# Variants of a minibinder against a PE family protein

The target is a PE family protein.

Target sequence: MTVIEVDPDGLSRSGRALEGAATRFGQAISAFQAELAAFGRPWGSDDIGSLIGAAHDEVSAFAFECFDSALQEIAAAGTDLTDMATRYAEIEAAIKQGFDGLHQALGD

Starting binder sequence: SNISYFSFFHNPVKSIVEDLEKVIDKQLEKLKKIFEGSGDDDFEKEVEELERRLKRPLKKFKKALGL

Computed backbone of the complex, before any changes:
């Protein structure tokens, strides 16, 4: 029995998993950007190539903006879960100290 | 070529999105189970808000890229 049946270790693991995912995918996205830059502009700079390049630039900018937005939300969620886990662990510790104190007072 | 560029850009983007989605879905499922056991409405509201925060950019991103 507990008034709050929350697993702080589980919350902490989920928070760290999300924080780690934000970091890992951020690194993968950065590596991908570097590969795109190294790939260059193979479509050329003539009229047709310039149209393809403009489309690429627009789609790329949008994609990386969406990645950045998603990773910011994931990192924030991970931090929120880690903070929540800390608060629940403190509550559990306080309840345990209360029970241990009562247990000692009753001589058991 | 066009095929090489499409594979070079779209395949890595699709792979990154799918892997990220798997991590997010897995953690959301774990969190829902943790808070279902609590019975506290405030905690369930936090999980629902978190789900919206995480799924909104994924939904927007998938729609924009045809995923």
């Amino acid at each position: 029995m507990t008034v709050i049946e929350v697993d702080p270790d589980g919350l902490s693991r989920s928070g760290r998993a999300l924080e780690g995912a934000a970091t890992r995918f951020g690194q993968a996205i950065s590596a991908f950007q570097a590969e795109l830059a190294a790939f260059g502009r193979p479509w050329g700079s003539d009229d047709i190539g310039s149209l393809i390049g403009a489309a690429h630039d627009e789609v790329s900018a949008f994609a990386f903006e969406c990645f950045d937005s998603a990773l910011q939300e994931i990192a924030a969620a991970g931090t929120d879960l880690t903070d929540m886990a800390t608060r629940y662990a403190e509550i559990e510790a306080a309840i345990k100290q209360g029970f241990d104190g009562l247990h000692q007072a009753l001589g058991d | 070529s066009n095929i090489s560029y499409f594979s070079f850009f779209h395949n890595p983007v699709k792979s990154i999105v799918e892997d990220l989605e798997k991590v997010i879905d897995k953690q959301l499922e774990k969190l829902k189970k943790i808070f279902e056991g609590s019975g506290d409405d405030d905690f369930e509201k936090e999980v629902e808000e978190l789900e919206r925060r995480l799924k909104r950019p994924l939904k927007k991103f998938k729609k924009a890229l045809g995923l």

Every structure here is computed, and every binding outcome is inferred from those models rather than measured.

## Trial 1

Are p.Ile34Val and p.Ser38Thr, made together, predicted to be neutral as far as binding goes?

Result: Yes, neutral. In the binder's first helix, Ile34 rests against target Gly10 and Leu11, and the shorter valine keeps only Gly10. Thr38 meets target Ile4, where serine only grazes the nearby residues, and binder Val23 picks up target Ala21. These small shifts may offset one another. The starting design remains the running best.

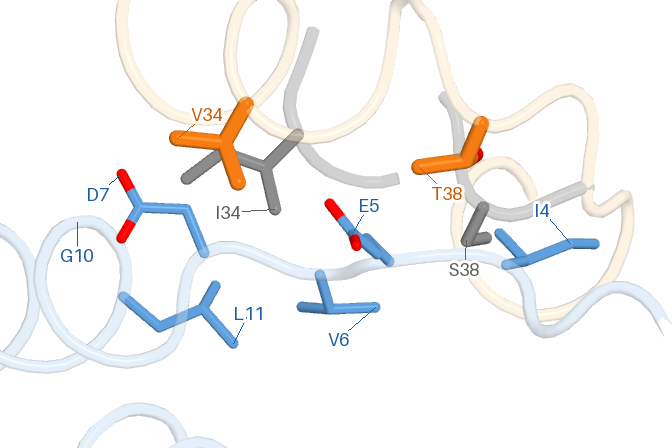
Edits p.Ile34Val and p.Ser38Thr near target Ile4, Gly10 and Leu11, with old side chains in gray, new ones in orange and target residues in blue. Here and below, any dashes link polar atoms that lie close in one sampled model; the text goes by what most predictions agree on, which may be fewer bonds.

## Trial 2

Would the p.Ile16Leu variant be expected to bind less well than the running best?

Result: No, about as well. Binder Ile16, in the first helix, touches target Ile29 and Phe67, while leucine retains only Phe67. An equally large hydrophobic side chain with different branching seems adequate here. The edit is not kept.

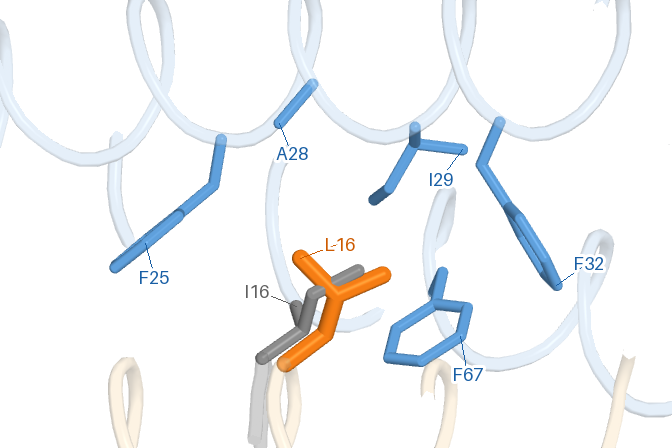
Edit p.Ile16Leu among target Phe25, Ile29, Phe32 and Phe67.

## Trial 3

Is the computed effect of p.Tyr5Phe, p.Phe8Ser and p.Arg53Lys on affinity positive, negative, or null?

Result: Negative, and strongly so. In the running best, binder Tyr5 lies against target Phe39, Trp43 and His56 and hydrogen-bonds to that histidine. Binder Phe8 covers target Glu35, Leu36 and Phe39, and Arg53, in the binder's second helix, forms salt bridges with target Glu73 and Asp80.

The variant cannot be placed reliably on the target, so its contacts are unknown. Losing the tyrosine hydroxyl and the Phe8 ring could loosen this end of the first helix, but no edit is tested alone. All three are dropped.

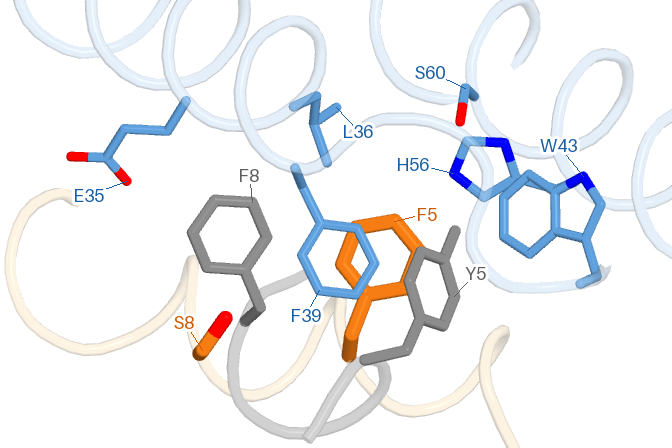
Edits p.Tyr5Phe and p.Phe8Ser with target Leu36, Phe39, Trp43 and His56.

## Trial 4

Is the p.Lys60Tyr variant predicted to be the better binder here?

Result: No, predicted comparable. Lys60, in the binder's second helix, has no lasting contact with the target, whereas tyrosine reaches target Phe62. Pairing aromatic rings can be favorable, but it appears to add little at this spot. Lysine stays.

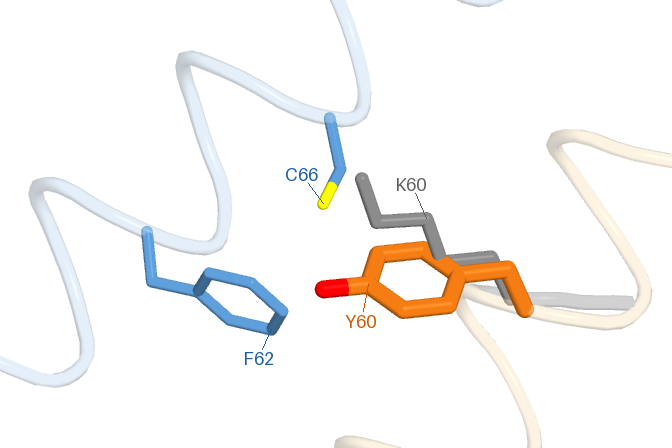
Edit p.Lys60Tyr beside target Phe62 and Cys66.

## Trial 5

Is the design modelled as a worse binder after p.Asp19Glu?

Result: No, it is predicted to bind about the same. Both aspartate and glutamate at this first-helix position lean on target Phe25. The edit adds a methylene group while preserving the charge and the contact, and it is not carried forward.

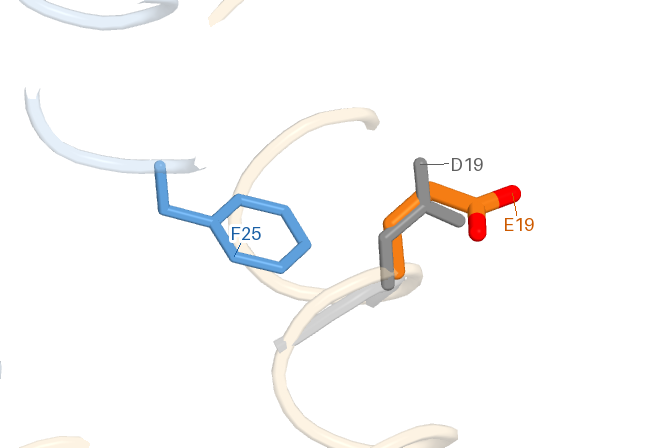
Edit p.Asp19Glu next to target Phe25.

## Trial 6

If p.Pro12Lys were made, would predicted binding suffer?

Result: No, it would improve greatly. Proline and lysine both contact target Phe32. Elsewhere, binder Asn2 now meets target Trp43 and hydrogen-bonds to its backbone, and binder Tyr5 reaches target Pro42. Binder Phe9 and Phe35 lose target Val59 and Met84, respectively.

Proline lacks the backbone amide hydrogen that a regular helix needs. Removing it probably lets the start of the first helix settle better on the target, which may matter more than anything specific to lysine. This variant becomes the running best.

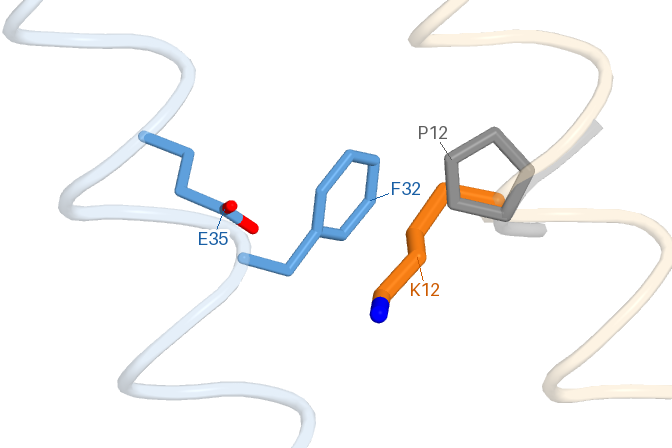
Edit p.Pro12Lys with target Phe32 and Glu35.

## Trial 7

Is p.Ala64Gly a neutral change as far as predicted binding goes?

Result: No, it is beneficial. Ala64, near the end of the binder's second helix, sits against target Phe62. Glycine hardly reaches that ring, and binder Leu65 takes up the contact. Although glycine usually destabilizes a helix, so near the terminus it may make room for the larger leucine at little cost. The edit is carried forward.

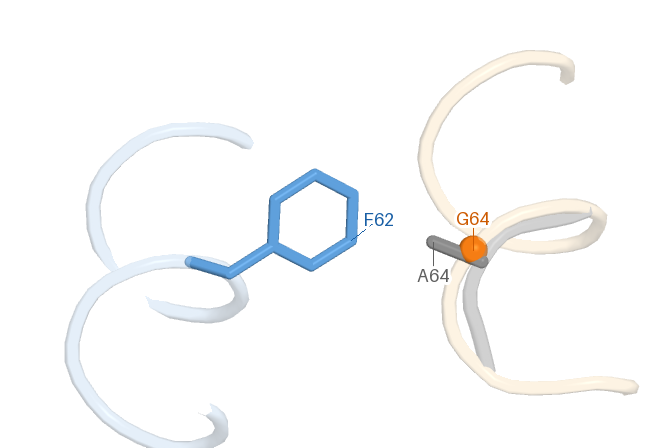
Edit p.Ala64Gly beside target Phe62.

## Trial 8

Would the p.Val13Phe variant be expected to bind less well than the running best?

Result: No, about as well. Val13, in the binder's first helix, touches target Phe32 and Phe67, and phenylalanine adds target Ile29, Ala63 and Phe64. Binder Ser4, Phe9 and Ile16 also gain contacts, while binder Leu54 loses target Ala77. The contacts do not explain why this broader packing brings no predicted gain. Valine stays.

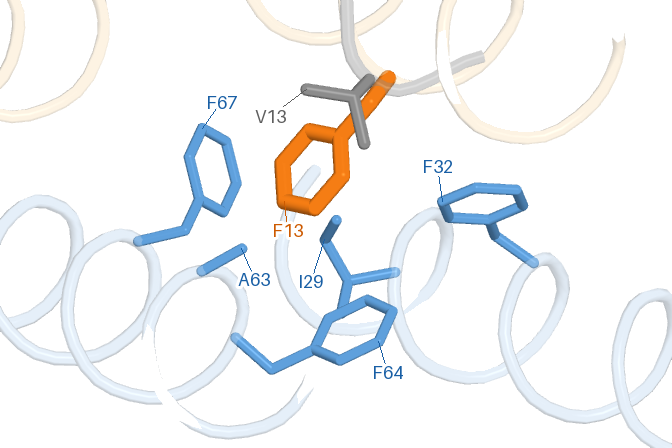
Edit p.Val13Phe among target Ile29, Phe32, Ala63, Phe64 and Phe67.

## Trial 9

Is the modelled effect of p.Gln27Tyr on affinity positive, negative, or null?

Result: Negative. Gln27, in the binder's first helix, hydrogen-bonds to target Ser14 and lies along Ser14, Ala17 and Leu18. Tyrosine keeps the latter two but loses the serine entirely, and binder Leu50 parts from target Leu81. The rigid ring probably cannot put its hydroxyl where the flexible glutamine puts its amide. The edit is dropped.

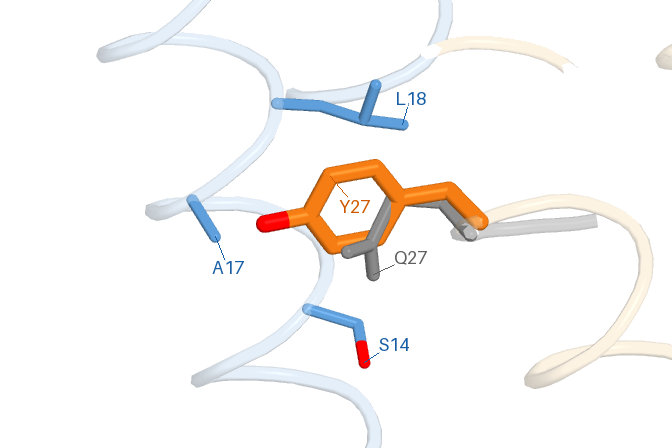
Edit p.Gln27Tyr with target Ser14, Ala17 and Leu18.

## Trial 10

Is the p.Asp19Ser variant predicted to be the better binder here?

Result: No, predicted comparable. Serine touches target Phe25 as aspartate does. Together with trial 5, this suggests that neither a negative charge nor a particular length matters much at binder position 19. The running best is unchanged.

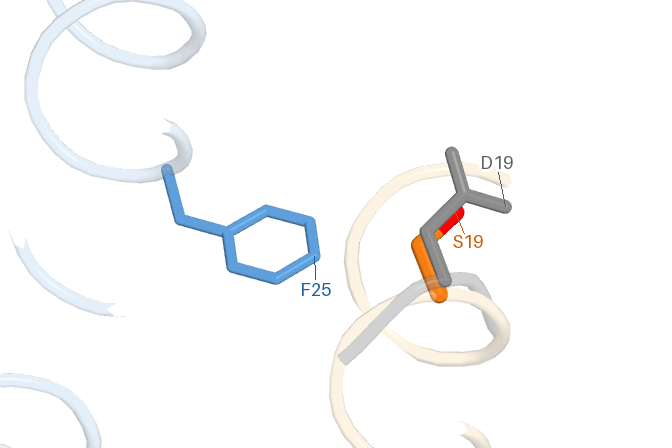
Edit p.Asp19Ser next to target Phe25.

## Trial 11

After p.Lys12His and p.Glu46Tyr, is the design predicted to be a worse binder than the running best?

Result: No, it is predicted to bind better. Binder His12 keeps lysine's contact with target Phe32. In the second helix, Glu46 only skims target Met84, whereas Tyr46 lies against both Leu81 and Met84. Binder Leu20 gains target Leu71 and binder Leu58 gains target Ala70, while binder Leu50 and Leu54 leave target Ala77, and Leu50 also leaves target Leu81.

An aromatic ring plausibly suits the leucine and methionine patch better than a carboxylate does, though the two edits cannot be separated. Both are carried forward.

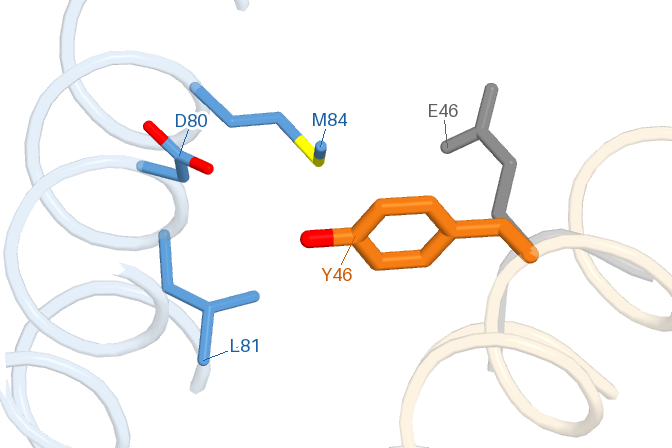
Edit p.Glu46Tyr near target Asp80, Leu81 and Met84.

## Trial 12

If p.Asn2Leu and p.Phe43Arg were made, would computed binding suffer?

Result: No, it would hold steady. At the binder's N-terminal end, Leu2 gives up asparagine's hydrogen bond to the target Trp43 backbone but contacts both Pro42 and Trp43. In the second helix, Phe43 touches target Val6 and Tyr88, while arginine loses Val6 and adds a hydrogen bond to Tyr88. These opposite trades between polar and nonpolar contacts may balance. Neither edit is kept.

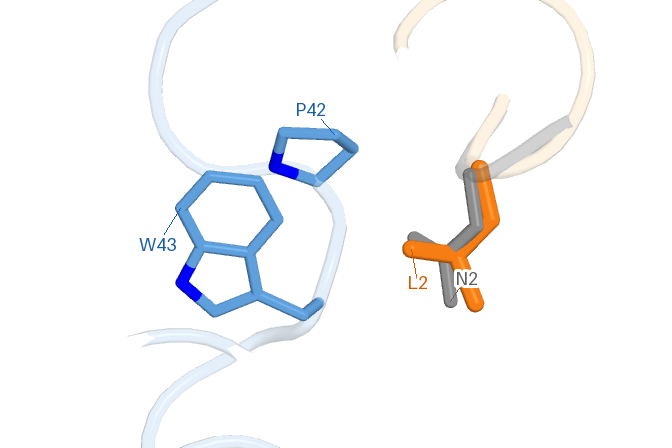
Edit p.Asn2Leu beside target Pro42 and Trp43.

## Trial 13

Is p.Ile34His expected to be neutral for binding?

Result: No, it is predicted to be detrimental. Binder Ile34 rests on target Gly10 and Leu11, but histidine instead meets target Asp7 and hydrogen-bonds to its backbone. Binder Phe43 picks up target Leu11 and Met84, while binder Phe35 loses Met84. Since valine is tolerated within the pair in trial 1, this site seems to prefer an aliphatic side chain to a polar ring, even one that makes a hydrogen bond. Isoleucine stays.

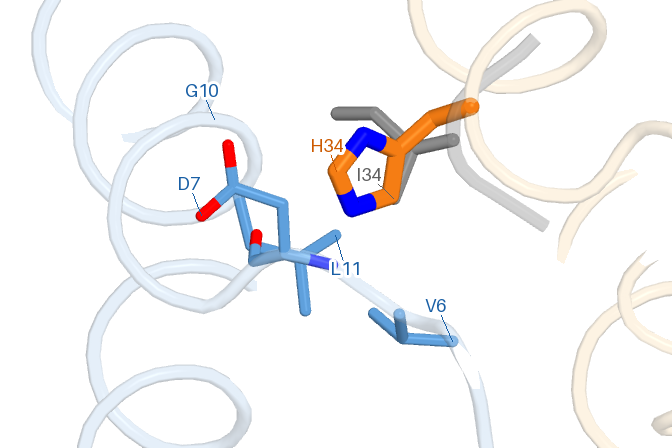
Edit p.Ile34His with target Val6, Asp7, Gly10 and Leu11.

## Trial 14

Would the p.Leu20Met variant be predicted to bind less well than the running best?

Result: No, about as well. Leu20, midway along the binder's first helix, contacts target Phe25 and Leu71, and methionine exchanges Leu71 for Ala70. Among other shifts, binder Val23 gains target Phe25 and binder Val17 loses target Phe67. The surface seems to accommodate either hydrophobic side chain. The edit is not kept.

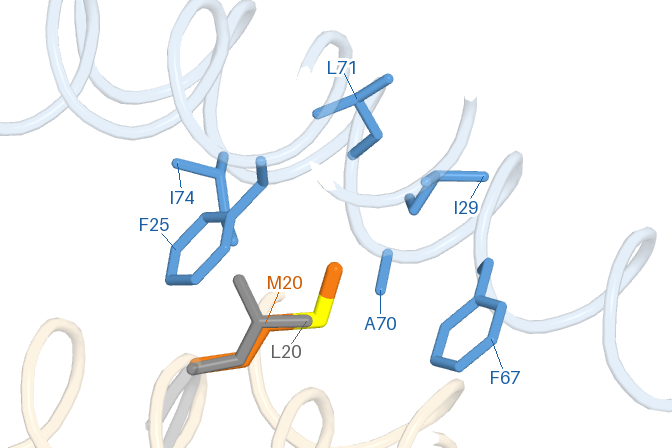
Edit p.Leu20Met among target Phe25, Phe67, Ala70 and Leu71.

## Trial 15

Is the combined effect of p.His12Asn, p.Val13Ile and p.Phe61Leu on predicted affinity positive, negative, or null?

Result: Positive. Binder Asn12 still meets target Phe32, and binder Ile13 keeps valine's partners, target Phe32 and Phe67. In the second helix, Leu61 retains target Ala63, Cys66 and Phe67 and adds Phe62. Binder Ser4 also gains target Phe39, and binder Ile16 gains target Phe25 and Ile29.

A slightly larger residue at 13 and a smaller one at 61 may fit better around target Phe67, but the credit belongs to the group. All three edits enter the running best.

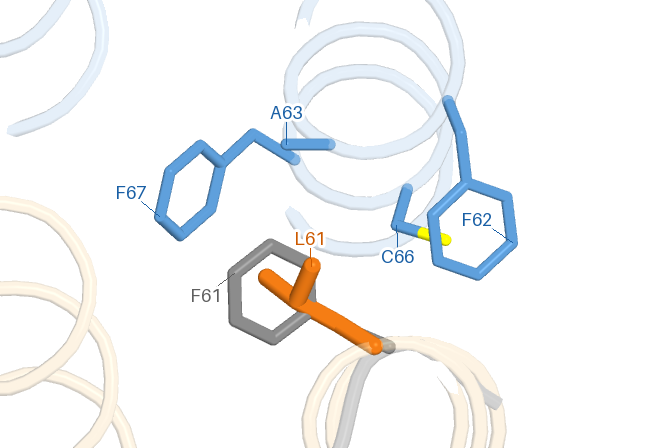
Edit p.Phe61Leu with target Phe62, Ala63, Cys66 and Phe67.

## Trial 16

Is the variant with p.Tyr5Ser, p.Leu58Tyr and p.Leu61Phe predicted to be the better binder here?

Result: No, predicted far worse. Binder Tyr5 nestles among target Leu36, Phe39, Pro42, Trp43 and His56 and hydrogen-bonds to His56, whereas serine keeps only Phe39. In the second helix, Tyr58 loses leucine's contact with target Ala70 and finds no stable replacement, and Phe61 lets go of target Phe62 and Ala63. Binder Ser4 and Phe6 also lose target Phe39 and Trp43, respectively.

Removing Tyr5 is a likely cause, since it is also replaced in trial 3, but neither trial isolates it. The edits are dropped.

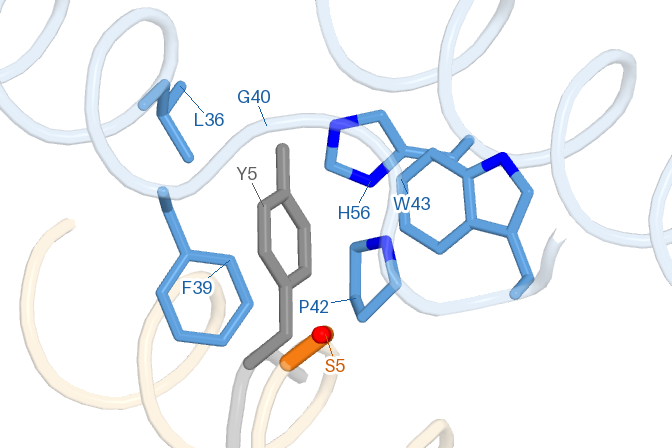
Edit p.Tyr5Ser among target Leu36, Phe39, Pro42, Trp43 and His56.

## Trial 17

Is the design modelled as a worse binder after p.Ser4Asn, p.Phe43Leu and p.Arg53Lys?

Result: No, it is predicted to bind about the same. Binder Asn4 only brushes serine's partner, target Phe39, and binder Leu43 makes just glancing contact with target Ile4, Val6 and Tyr88, where phenylalanine sits firmly. Binder Lys53 loses arginine's salt bridge to target Glu73. These contacts therefore seem dispensable here, which points tentatively to the first-helix edits as the source of the loss in trial 3. The running best stands.

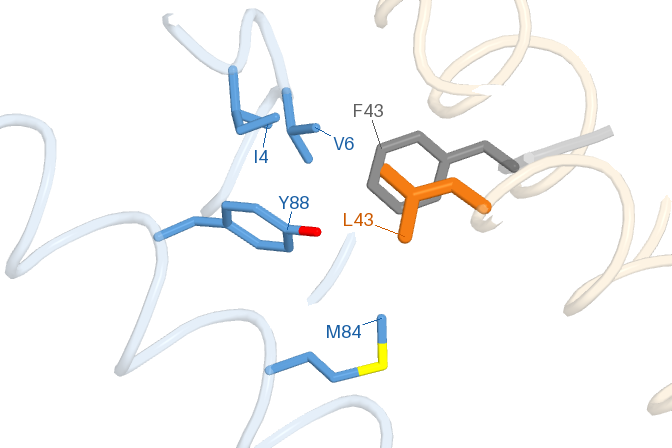
Edit p.Phe43Leu near target Ile4, Val6, Met84 and Tyr88.

## Trial 18

If p.Ser4Met were made, would predicted binding suffer?

Result: No, it would hold steady. Near the start of the binder's first helix, serine and methionine both touch target Phe39, and the longer side chain finds no further partner. The edit is not kept.

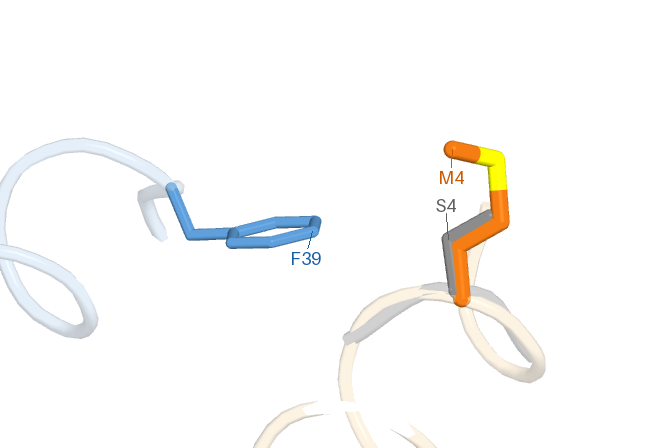
Edit p.Ser4Met beside target Phe39.

## The best design and what the predictions favor

The best design is the variant from trial 15, predicted to bind far better than the start. It differs from the start by p.Pro12Asn, p.Val13Ile, p.Glu46Tyr, p.Phe61Leu and p.Ala64Gly.

Final binder sequence: SNISYFSFFHNNIKSIVEDLEKVIDKQLEKLKKIFEGSGDDDFEKYVEELERRLKRPLKKLKKGLGL

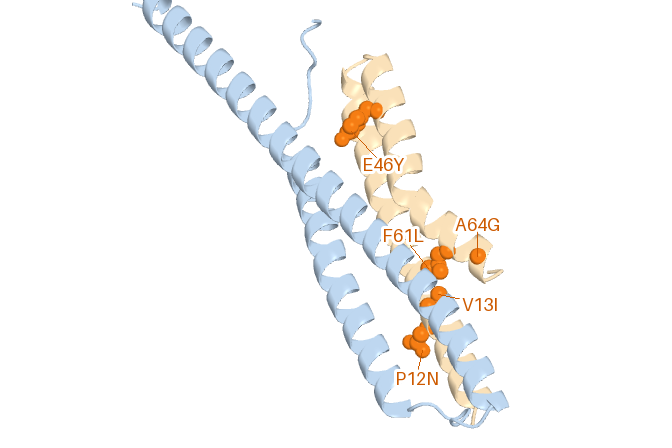
The whole final complex, with the target in pale blue, the binder in pale orange and side chains that differ from the start as orange spheres.

The predictions favor two helices presenting a long, mostly hydrophobic face. At one end, binder Tyr5, Phe6, Phe8 and Phe9 cover the target surface around Leu36, Phe39, Trp43 and His56. In the middle, aliphatic residues at binder positions 13, 16, 20 and 61 surround target Phe67. Farther along, the models prefer binder Gln27 for its hydrogen bond to target Ser14, and an aliphatic residue at binder position 34 against target Gly10. Binder Tyr46 appears to suit target Leu81 and Met84, though that evidence comes from paired edits. Glycine at binder position 64 is favored, perhaps because it lets binder Leu65 reach target Phe62.

Binder positions 2, 4, 19, 43, 53 and 60 appear more forgiving, and position 12 accepts lysine, histidine or asparagine. The predictions argue against proline at 12, tyrosine at 27, histidine at 34 and, on the evidence of combined edits, against trimming the aromatic side chains at 5 and 8.